# Fitting a helical minibinder to a NifU N-terminal domain

How can a small helical protein grip a surface that mixes greasy side chains, acidic groups and exposed backbone? That is the problem posed by this site on a NifU N-terminal domain-containing protein of the NIF iron-sulfur cluster assembly system, from the Nitrospinae/Tectomicrobia group. Covering such a surface displaces water, so a binder has to balance close packing against the needs of the polar atoms it buries.

The target sequence: MTPAFVDAHHYSETVLGHIAEPHNVGAIERPDAVGRGTNPSCGDEVTLYLRFEGERVAEAKMEILGCGAITASMSALTDMAGGKTAEELMAITPEQIAEHLGGLPRHKRHCAQLAQRVLRDALKDRA

The starting binder, 63 residues long: SRIVEEFRRALRRNPGELSAIFRAFYRRVKKMPDSEERLEILNEMVEIMDEHYRRLREEARRR

Here is the predicted structure of the unmutated complex.
């Protein structure tokens, strides 16, 4: 059972781990793609850096000023991005990000959506 | 709980070290036996962290 968005206020152990020890934090010196996004309601600011080798992502890194849920969403997204083509990246949904996290509270859906928008922003010149 | 109050005080004393403080307390709490209480403590810590972040952002915008 892998519901993406749950009717609960608690974060899963997986989400909490990503919040405490986020994956792939930092910038890439010579990135092939950079995406940015904000959430004006809470002040979240997100940057995603991608480097490709051939047609597949070799490195994904991110920088965040934001709450726990957006941090977890971006940490998961950067894990999911490794080895994917741009086409495969464009297919990643907020539901898939949330499933990777073991579920995300329904009221935090917008954080997974922001992560997707940042990814799509990074890929806008490659499509 | 006592750990949560320690966490809240640590953030007040060092407001610019939010991520490092959360990580340190997370690692400490994870040493407790796996239980609903442990999960509740971790979740309460995240709520405190998120509120602290929001206050810092509000202050920065008003300067």
């Amino acid at each position: 059972m892998t519901p993406a968005f749950v009717d609960a206020h608690h974060y899963s152990e997986t989400v909490l781990g990503h919040i405490a020890e986020p994956h792939n934090v930092g910038a890439i010196e010579r990135p092939d793609a950079v995406g940015r996004g904000t959430n004006p309601s809470c002040g979240d600011e997100v940057t995603l850096y991608l480097r490709f080798e051939g047609e597949r992502v070799a490195e994904a890194k991110m920088e965040i000023l934001g709450c726990g849920a957006i941090t977890a969403s971006m940490s998961a997204l950067t894990d999911m991005a490794g080895g994917k083509t741009a086409e495969e990246l464009m297919a990643i949904t907020p539901e898939q990000i949330a499933e990777h996290l073991g579920g995300l509270p329904r009221h935090k859906r917008h954080c997974a959506q922001l992560a997707q928008r940042v990814l799509r922003d990074a890929l806008k010149d490659r499509a | 709980s006592r750990i949560v109050e320690e966490f809240r005080r640590a953030l007040r004393r060092n407001p610019g070290e939010l991520s490092a403080i959360f990580r340190a307390f997370y690692r400490r709490v994870k040493k407790m036996p796996d239980s609903e209480e442990r999960l509740e403590i971790l979740n309460e810590m995240v709520e405190i962290m998120d509120e602290h972040y929001r206050r810092l952002r509000e202050e920065a915008r008003r300067r």

The binder's second and third helices lie against a target helix carrying Glu13, Leu16, Ile19 and Ala20, and the third reaches on to the target's Gly43 and Leu65 to Gly68. All structures and effects here come from computation, with none measured by experiment. Each step mutates the incumbent, the best binder so far, and is compared with it.

## 1. Arg23 to Ala

Q: What happens when Arg23 in the binder's second helix is cut back to Ala?

A: The mutation is predicted to impair binding, and Arg23 stays. Its long side chain lies against the target's Glu21, whereas Ala only grazes Ala20. The position probably needs reach, and a positive charge may also suit the acidic neighbor.

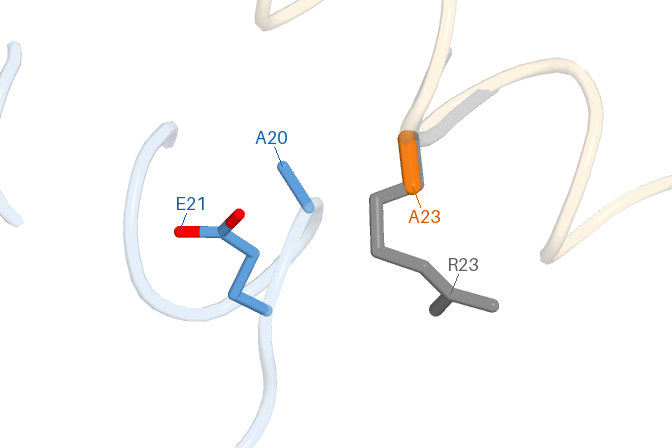
Arg23 to Ala near Ala20 and Glu21, with the old side chain in gray, the new one in orange and target residues in blue. These views use one predicted model apiece and draw its polar contacts as dashes; some don't hold up in repeat predictions, and the text doesn't count them.

## 2. Asn43 to Gln

Q: How does the third helix respond to changing Asn43 to Gln?

A: This is a predicted loss, so Asn43 remains. Both amides rest against the target's His10 and Tyr11 and hydrogen-bond to the Tyr11 backbone. Farther along, the binder's Asp50 loses contact with target Cys67. The longer side chain may shift the helix, but the local contacts do not explain the result.

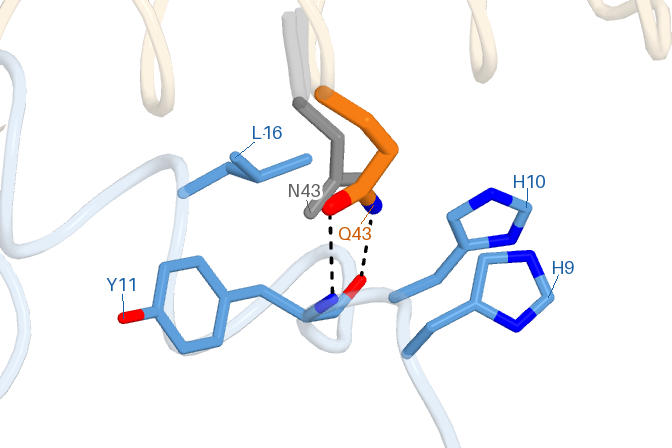
Asn43 to Gln beside the target's His10, Tyr11 and Leu16.

## 3. Met32 to Leu and Met49 to Tyr

Q: What comes of changing Met32 to Leu and Met49 to Tyr together?

A: The pair is expected to enhance affinity, and both mutations enter the incumbent. Loop position 32 has no lasting contact with the target in either form. In the third helix, Met49 only brushes the target's Ile19 and Gly68, while Tyr settles against both and against Cys67. The binder's Arg23, Val46 and Tyr53 also gain contacts, though Asp50 leaves Cys67. A broad ring filling spare room is a plausible cause, but neither mutation is tested alone.

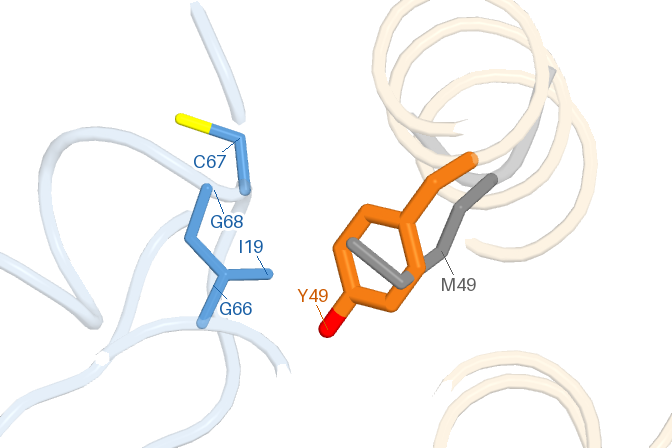
Met49 to Tyr with the target's Ile19, Cys67 and Gly68.

## 4. Leu39 to Met

Q: Does changing Leu39 to Met, early in the third helix, make a difference?

A: Predicted binding is about the same, and the incumbent stands. Leu lightly touches the target's Tyr11, Glu13 and Leu16. The more flexible Met sits more firmly on Glu13 and Leu16, but the binder's Asn43 stops packing against Tyr11, so the changes may cancel.

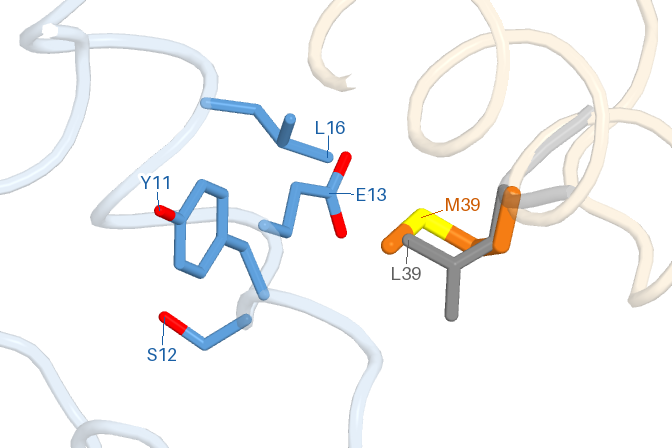
Leu39 to Met near the target's Tyr11, Glu13 and Leu16.

## 5. Glu40 to Asp

Q: What if neighboring Glu40 is shortened to Asp?

A: No real change in affinity is expected, and Glu40 is retained. Either acid just skims the target's His10, so side-chain length seems to matter little here.

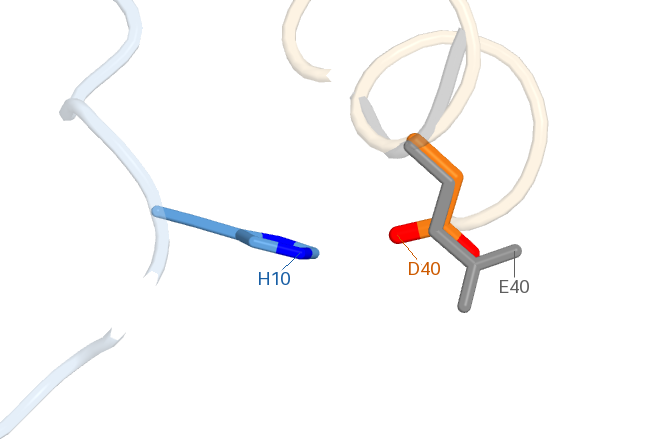
Glu40 to Asp beside the target's His10.

## 6. Phe22 to Leu and Tyr26 to Leu

Q: How does the second helix fare with Phe22 and Tyr26 both changed to Leu?

A: The double mutation is expected to reduce affinity and is dropped. Phe22 covers the target's Ile19 and Ala20, while Leu22 reaches only Ile19. Tyr26 spans the target's Leu16, Gly17 and Ala20, while Leu26 moves to Ile19 and Ala20. Contacts also rearrange around the binder's Arg23, Val46, Tyr49 and Asp50. Flat rings probably cover the small Gly and Ala residues better than branched chains do, although the loss cannot be assigned to either position.

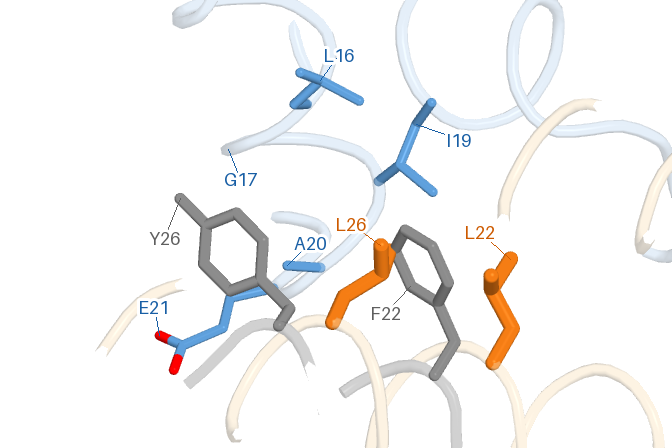
Phe22 to Leu and Tyr26 to Leu against the target's Leu16, Gly17, Ile19 and Ala20.

## 7. Asp50 to Glu

Q: What does lengthening Asp50 to Glu do in the third helix?

A: It is predicted to impair binding, so Asp50 stays. Asp hydrogen-bonds to the backbone of target Gly68. Glu gives that up to touch and hydrogen-bond with target Tyr11. Meanwhile, the binder's Tyr49 loses target Ile19, and Tyr53 loses its bond to the target's Gly43 backbone. The shorter acid appears to hold this stretch in better register.

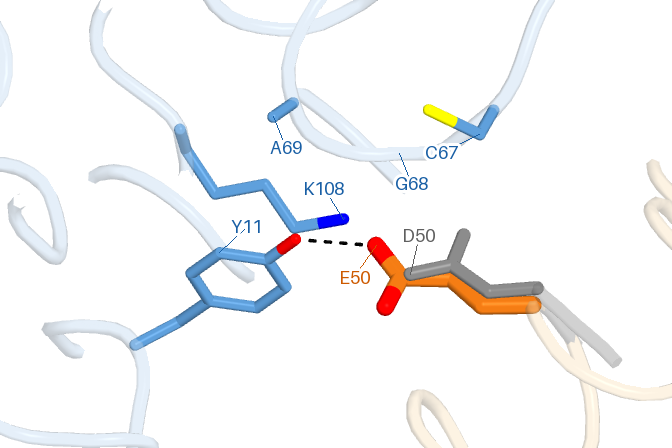
Asp50 to Glu among the target's Tyr11, Cys67, Gly68 and Lys108.

## 8. Tyr53 to Phe

Q: What follows when Tyr53 becomes Phe, losing its hydroxyl?

A: The result is a predicted gain, and Phe53 joins the incumbent. Tyr hydrogen-bonds to the target's Asp44 and the backbones of Gly43 and Leu65, with its ring against Leu65, Gly66 and Cys67. Phe forfeits the bonds but nestles against all of these residues, and the binder's Arg57 now lies against Gly43 too. The hydroxyl's bonds may not repay the cost of removing it from water, or the plain ring may simply fit better.

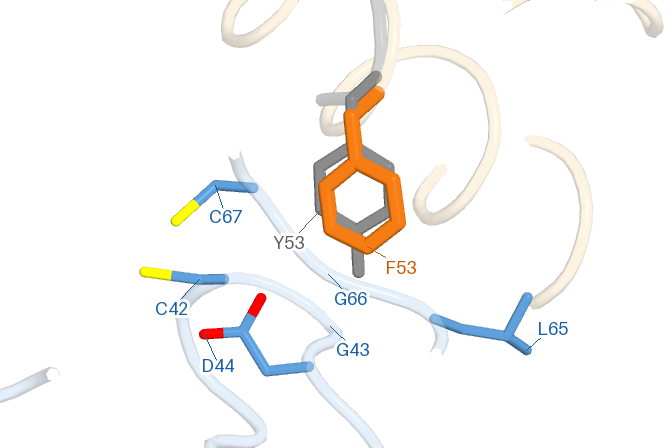
Tyr53 to Phe with the target's Gly43, Asp44, Leu65, Gly66 and Cys67.

## 9. Ser35 to Arg

Q: What is the effect of changing Ser35 to Arg in the loop before the third helix?

A: Predicted affinity holds roughly level, and Ser35 is kept. Ser makes no consistent contact, and Arg only just reaches the target's Glu13. The binder's Lys30 loses its salt bridge to Glu13, while Asp34 no longer sits close to that like charge. A lost attraction and a relieved repulsion may offset each other.

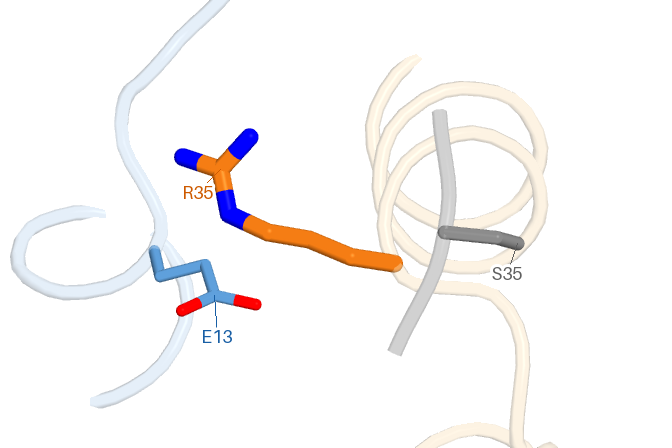
Ser35 to Arg near the target's Glu13.

## 10. Phe53 to Leu and Arg54 to Ile

Q: What happens with Phe53 changed to Leu and Arg54 to Ile?

A: The predicted loss is large, and neither mutation is kept. Leu53 holds on to the target's Gly66 and Cys67 but lets go of Gly43, Asp44 and Leu65. Ile54 loses the faint contact Arg makes with target Cys42. The binder's Arg57 switches its salt bridge from target Glu45 to Asp44 and gains a bond to the Leu65 backbone. Losing the ring's coverage is the likelier cause, though the two mutations are not separated.

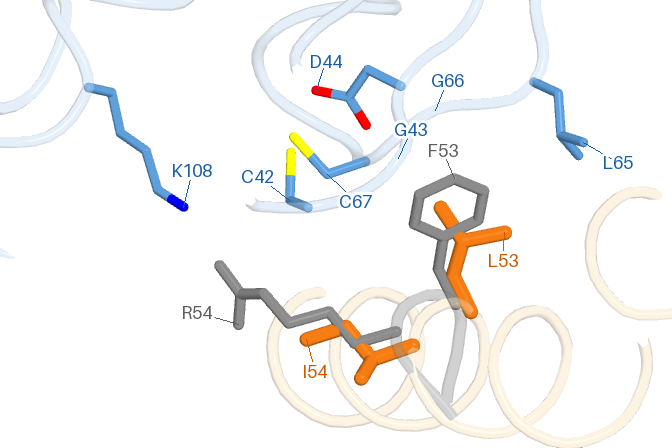
Phe53 to Leu and Arg54 to Ile near the target's Cys42 to Asp44 and Leu65 to Cys67.

## 11. Glu47 to Leu

Q: How does swapping Glu47 to Leu in the third helix affect the design?

A: The swap is predicted to be about neutral, leaving the incumbent unchanged. Neither side chain stays in touch with the target, so the added hydrophobic surface presumably has nothing to bury against.

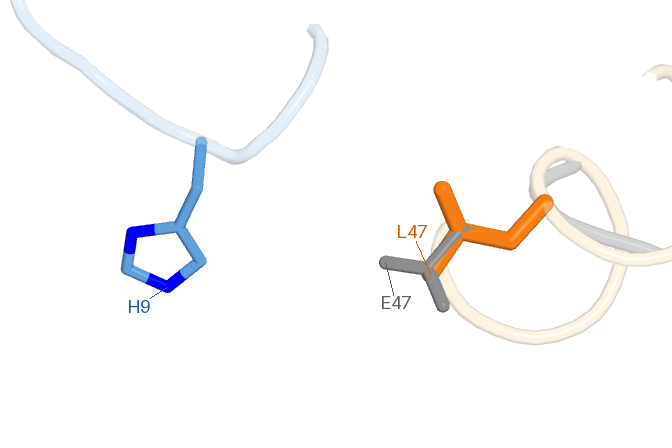
Glu47 to Leu with the target's His9.

## 12. Arg57 to Pro

Q: And Arg57 to Pro, late in the third helix?

A: This mutation is expected to reduce affinity, so Arg57 remains. Arg lies against the target's Gly43, hydrogen-bonds to its backbone and forms a salt bridge with Glu45. Pro keeps none of these interactions. Lacking a backbone NH, it may also distort the helix.

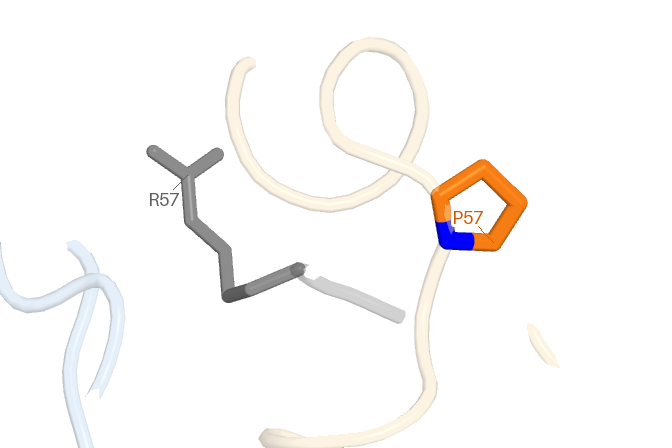
Arg57 to Pro, with the old binder laid onto the new pose and no target residue near enough to be drawn.

## 13. Tyr49 to Leu

Q: What does changing Tyr49 to Leu do?

A: Binding is predicted to suffer, and Tyr49 stays. In the incumbent, its ring rests on the target's Cys67 and Gly68, whereas Leu only brushes Ile19. The binder's Phe53 also loses Cys67, and new contacts from Glu40, Asn43 and Asp50 apparently fail to compensate. Met makes similarly scant contact here, which suggests that the gap suits an aromatic ring.

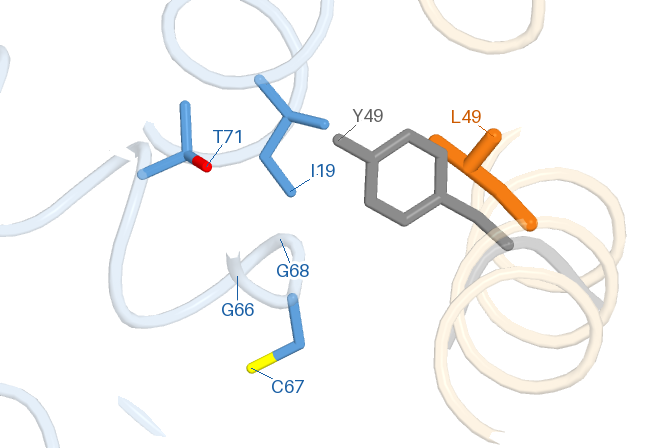
Tyr49 to Leu near the target's Ile19, Cys67 and Gly68.

## 14. Val46 to Ile

Q: How does enlarging Val46 to Ile in the middle of the third helix turn out?

A: It gives a predicted loss and is set aside. Both side chains touch the target's Tyr11, Leu16 and Ile19, so the contacts alone offer no explanation. The extra carbon may crowd a space that is already full.

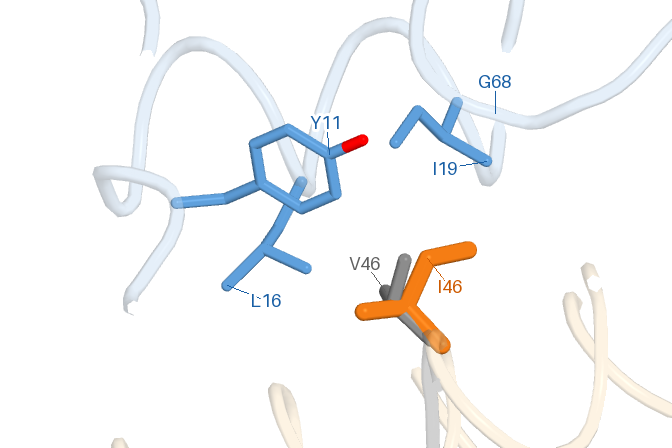
Val46 to Ile among the target's Tyr11, Leu16 and Ile19.

## 15. Val46 to Ala

Q: How does shrinking Val46 to Ala turn out?

A: This is predicted to improve binding, and Ala46 enters the incumbent. Ala keeps the contact with target Tyr11 but gives up Leu16 and Ile19. The binder's Asp50 gains a hydrogen bond to Tyr11. The order of Ala over Val over Ile suggests that less bulk lets the helix seat better, and Ala's preference for helices may help too.

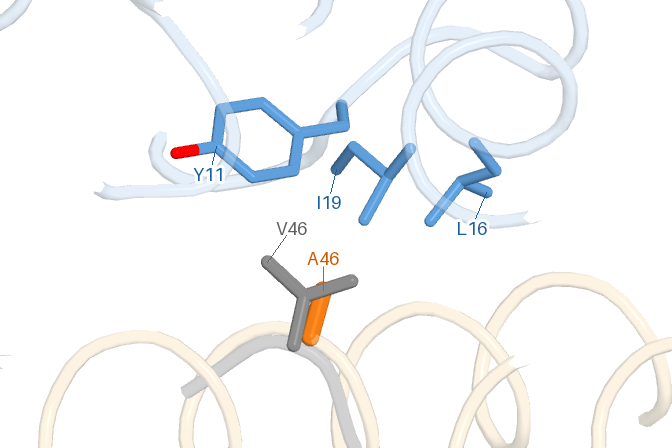
Val46 to Ala among the target's Tyr11, Leu16 and Ile19.

## 16. Leu39 to Asn

Q: What if Leu39 is changed to the polar Asn?

A: Expected affinity is essentially unchanged, and Leu39 is retained. Leu leans on the target's Glu13, while Asn only grazes His10 and Leu16. Elsewhere, the binder's Arg23 gains a hydrogen bond to the backbone of target Ala20. With Met and Asn both tolerated, this position seems to ask little of its side chain.

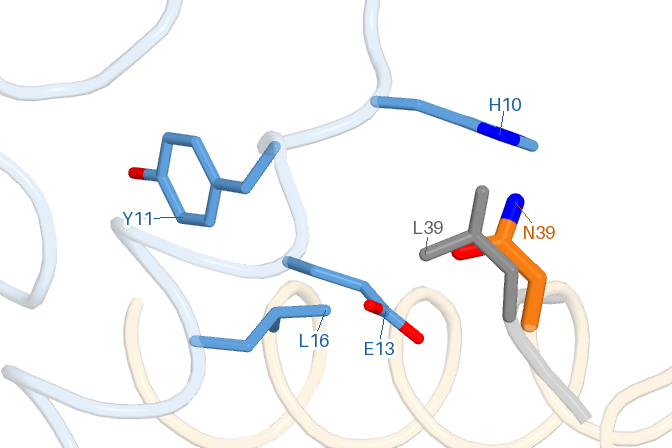
Leu39 to Asn near the target's His10, Glu13 and Leu16.

## The resulting design

The best design overall comes from step 15 and carries Met32 to Leu, Val46 to Ala, Met49 to Tyr and Tyr53 to Phe. It is predicted to bind far better than the starting design, and its interface is modelled with confidence.

Its sequence: SRIVEEFRRALRRNPGELSAIFRAFYRRVKKLPDSEERLEILNEMAEIYDEHFRRLREEARRR

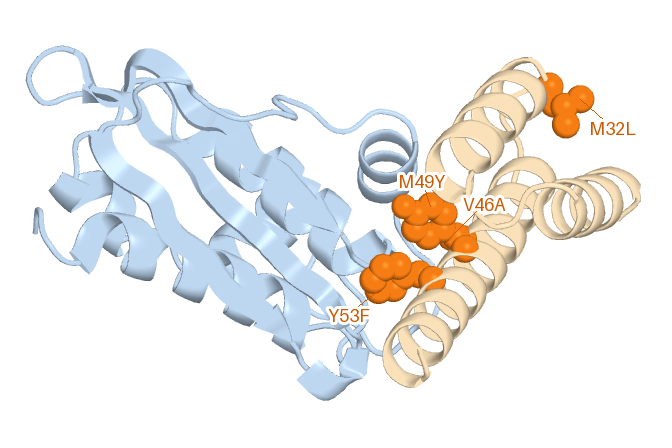
The whole final complex, with the target in pale blue, the binder in pale orange and side chains that differ from the start as orange spheres.

## What this target wants

The predictions favor aromatic rings over the target's glycine-containing surfaces. The binder's Phe22 and Tyr26, tested only as a pair, cover the target helix from Leu16 to Ala20. Tyr49 lies over target Ile19, Cys67 and Gly68, and Phe53, preferred without a hydroxyl, covers target Gly43 and Leu65 to Cys67. Binder position 46, facing target Tyr11, does best when small.

Among the binder's polar residues, the predictions favor short side chains at Asn43 and Asp50, which bond to the target backbone at Tyr11 and Gly68. In the final model, Asp50 also reaches the target's Tyr11 side chain and Lys108. Long, basic Arg23 and Arg57 suit the target's Glu21 and Glu45. The binder's Arg27, Lys30 and Arg38 add modelled salt bridges to target Glu21 or Glu13, though none is mutated here.

Binder positions 35, 39, 40 and 47 tolerate the changes tried. The predictions argue against replacing the rings with Leu, adding bulk at 46, lengthening 43 or 50, trimming Arg23 to Ala, or putting Pro at 57.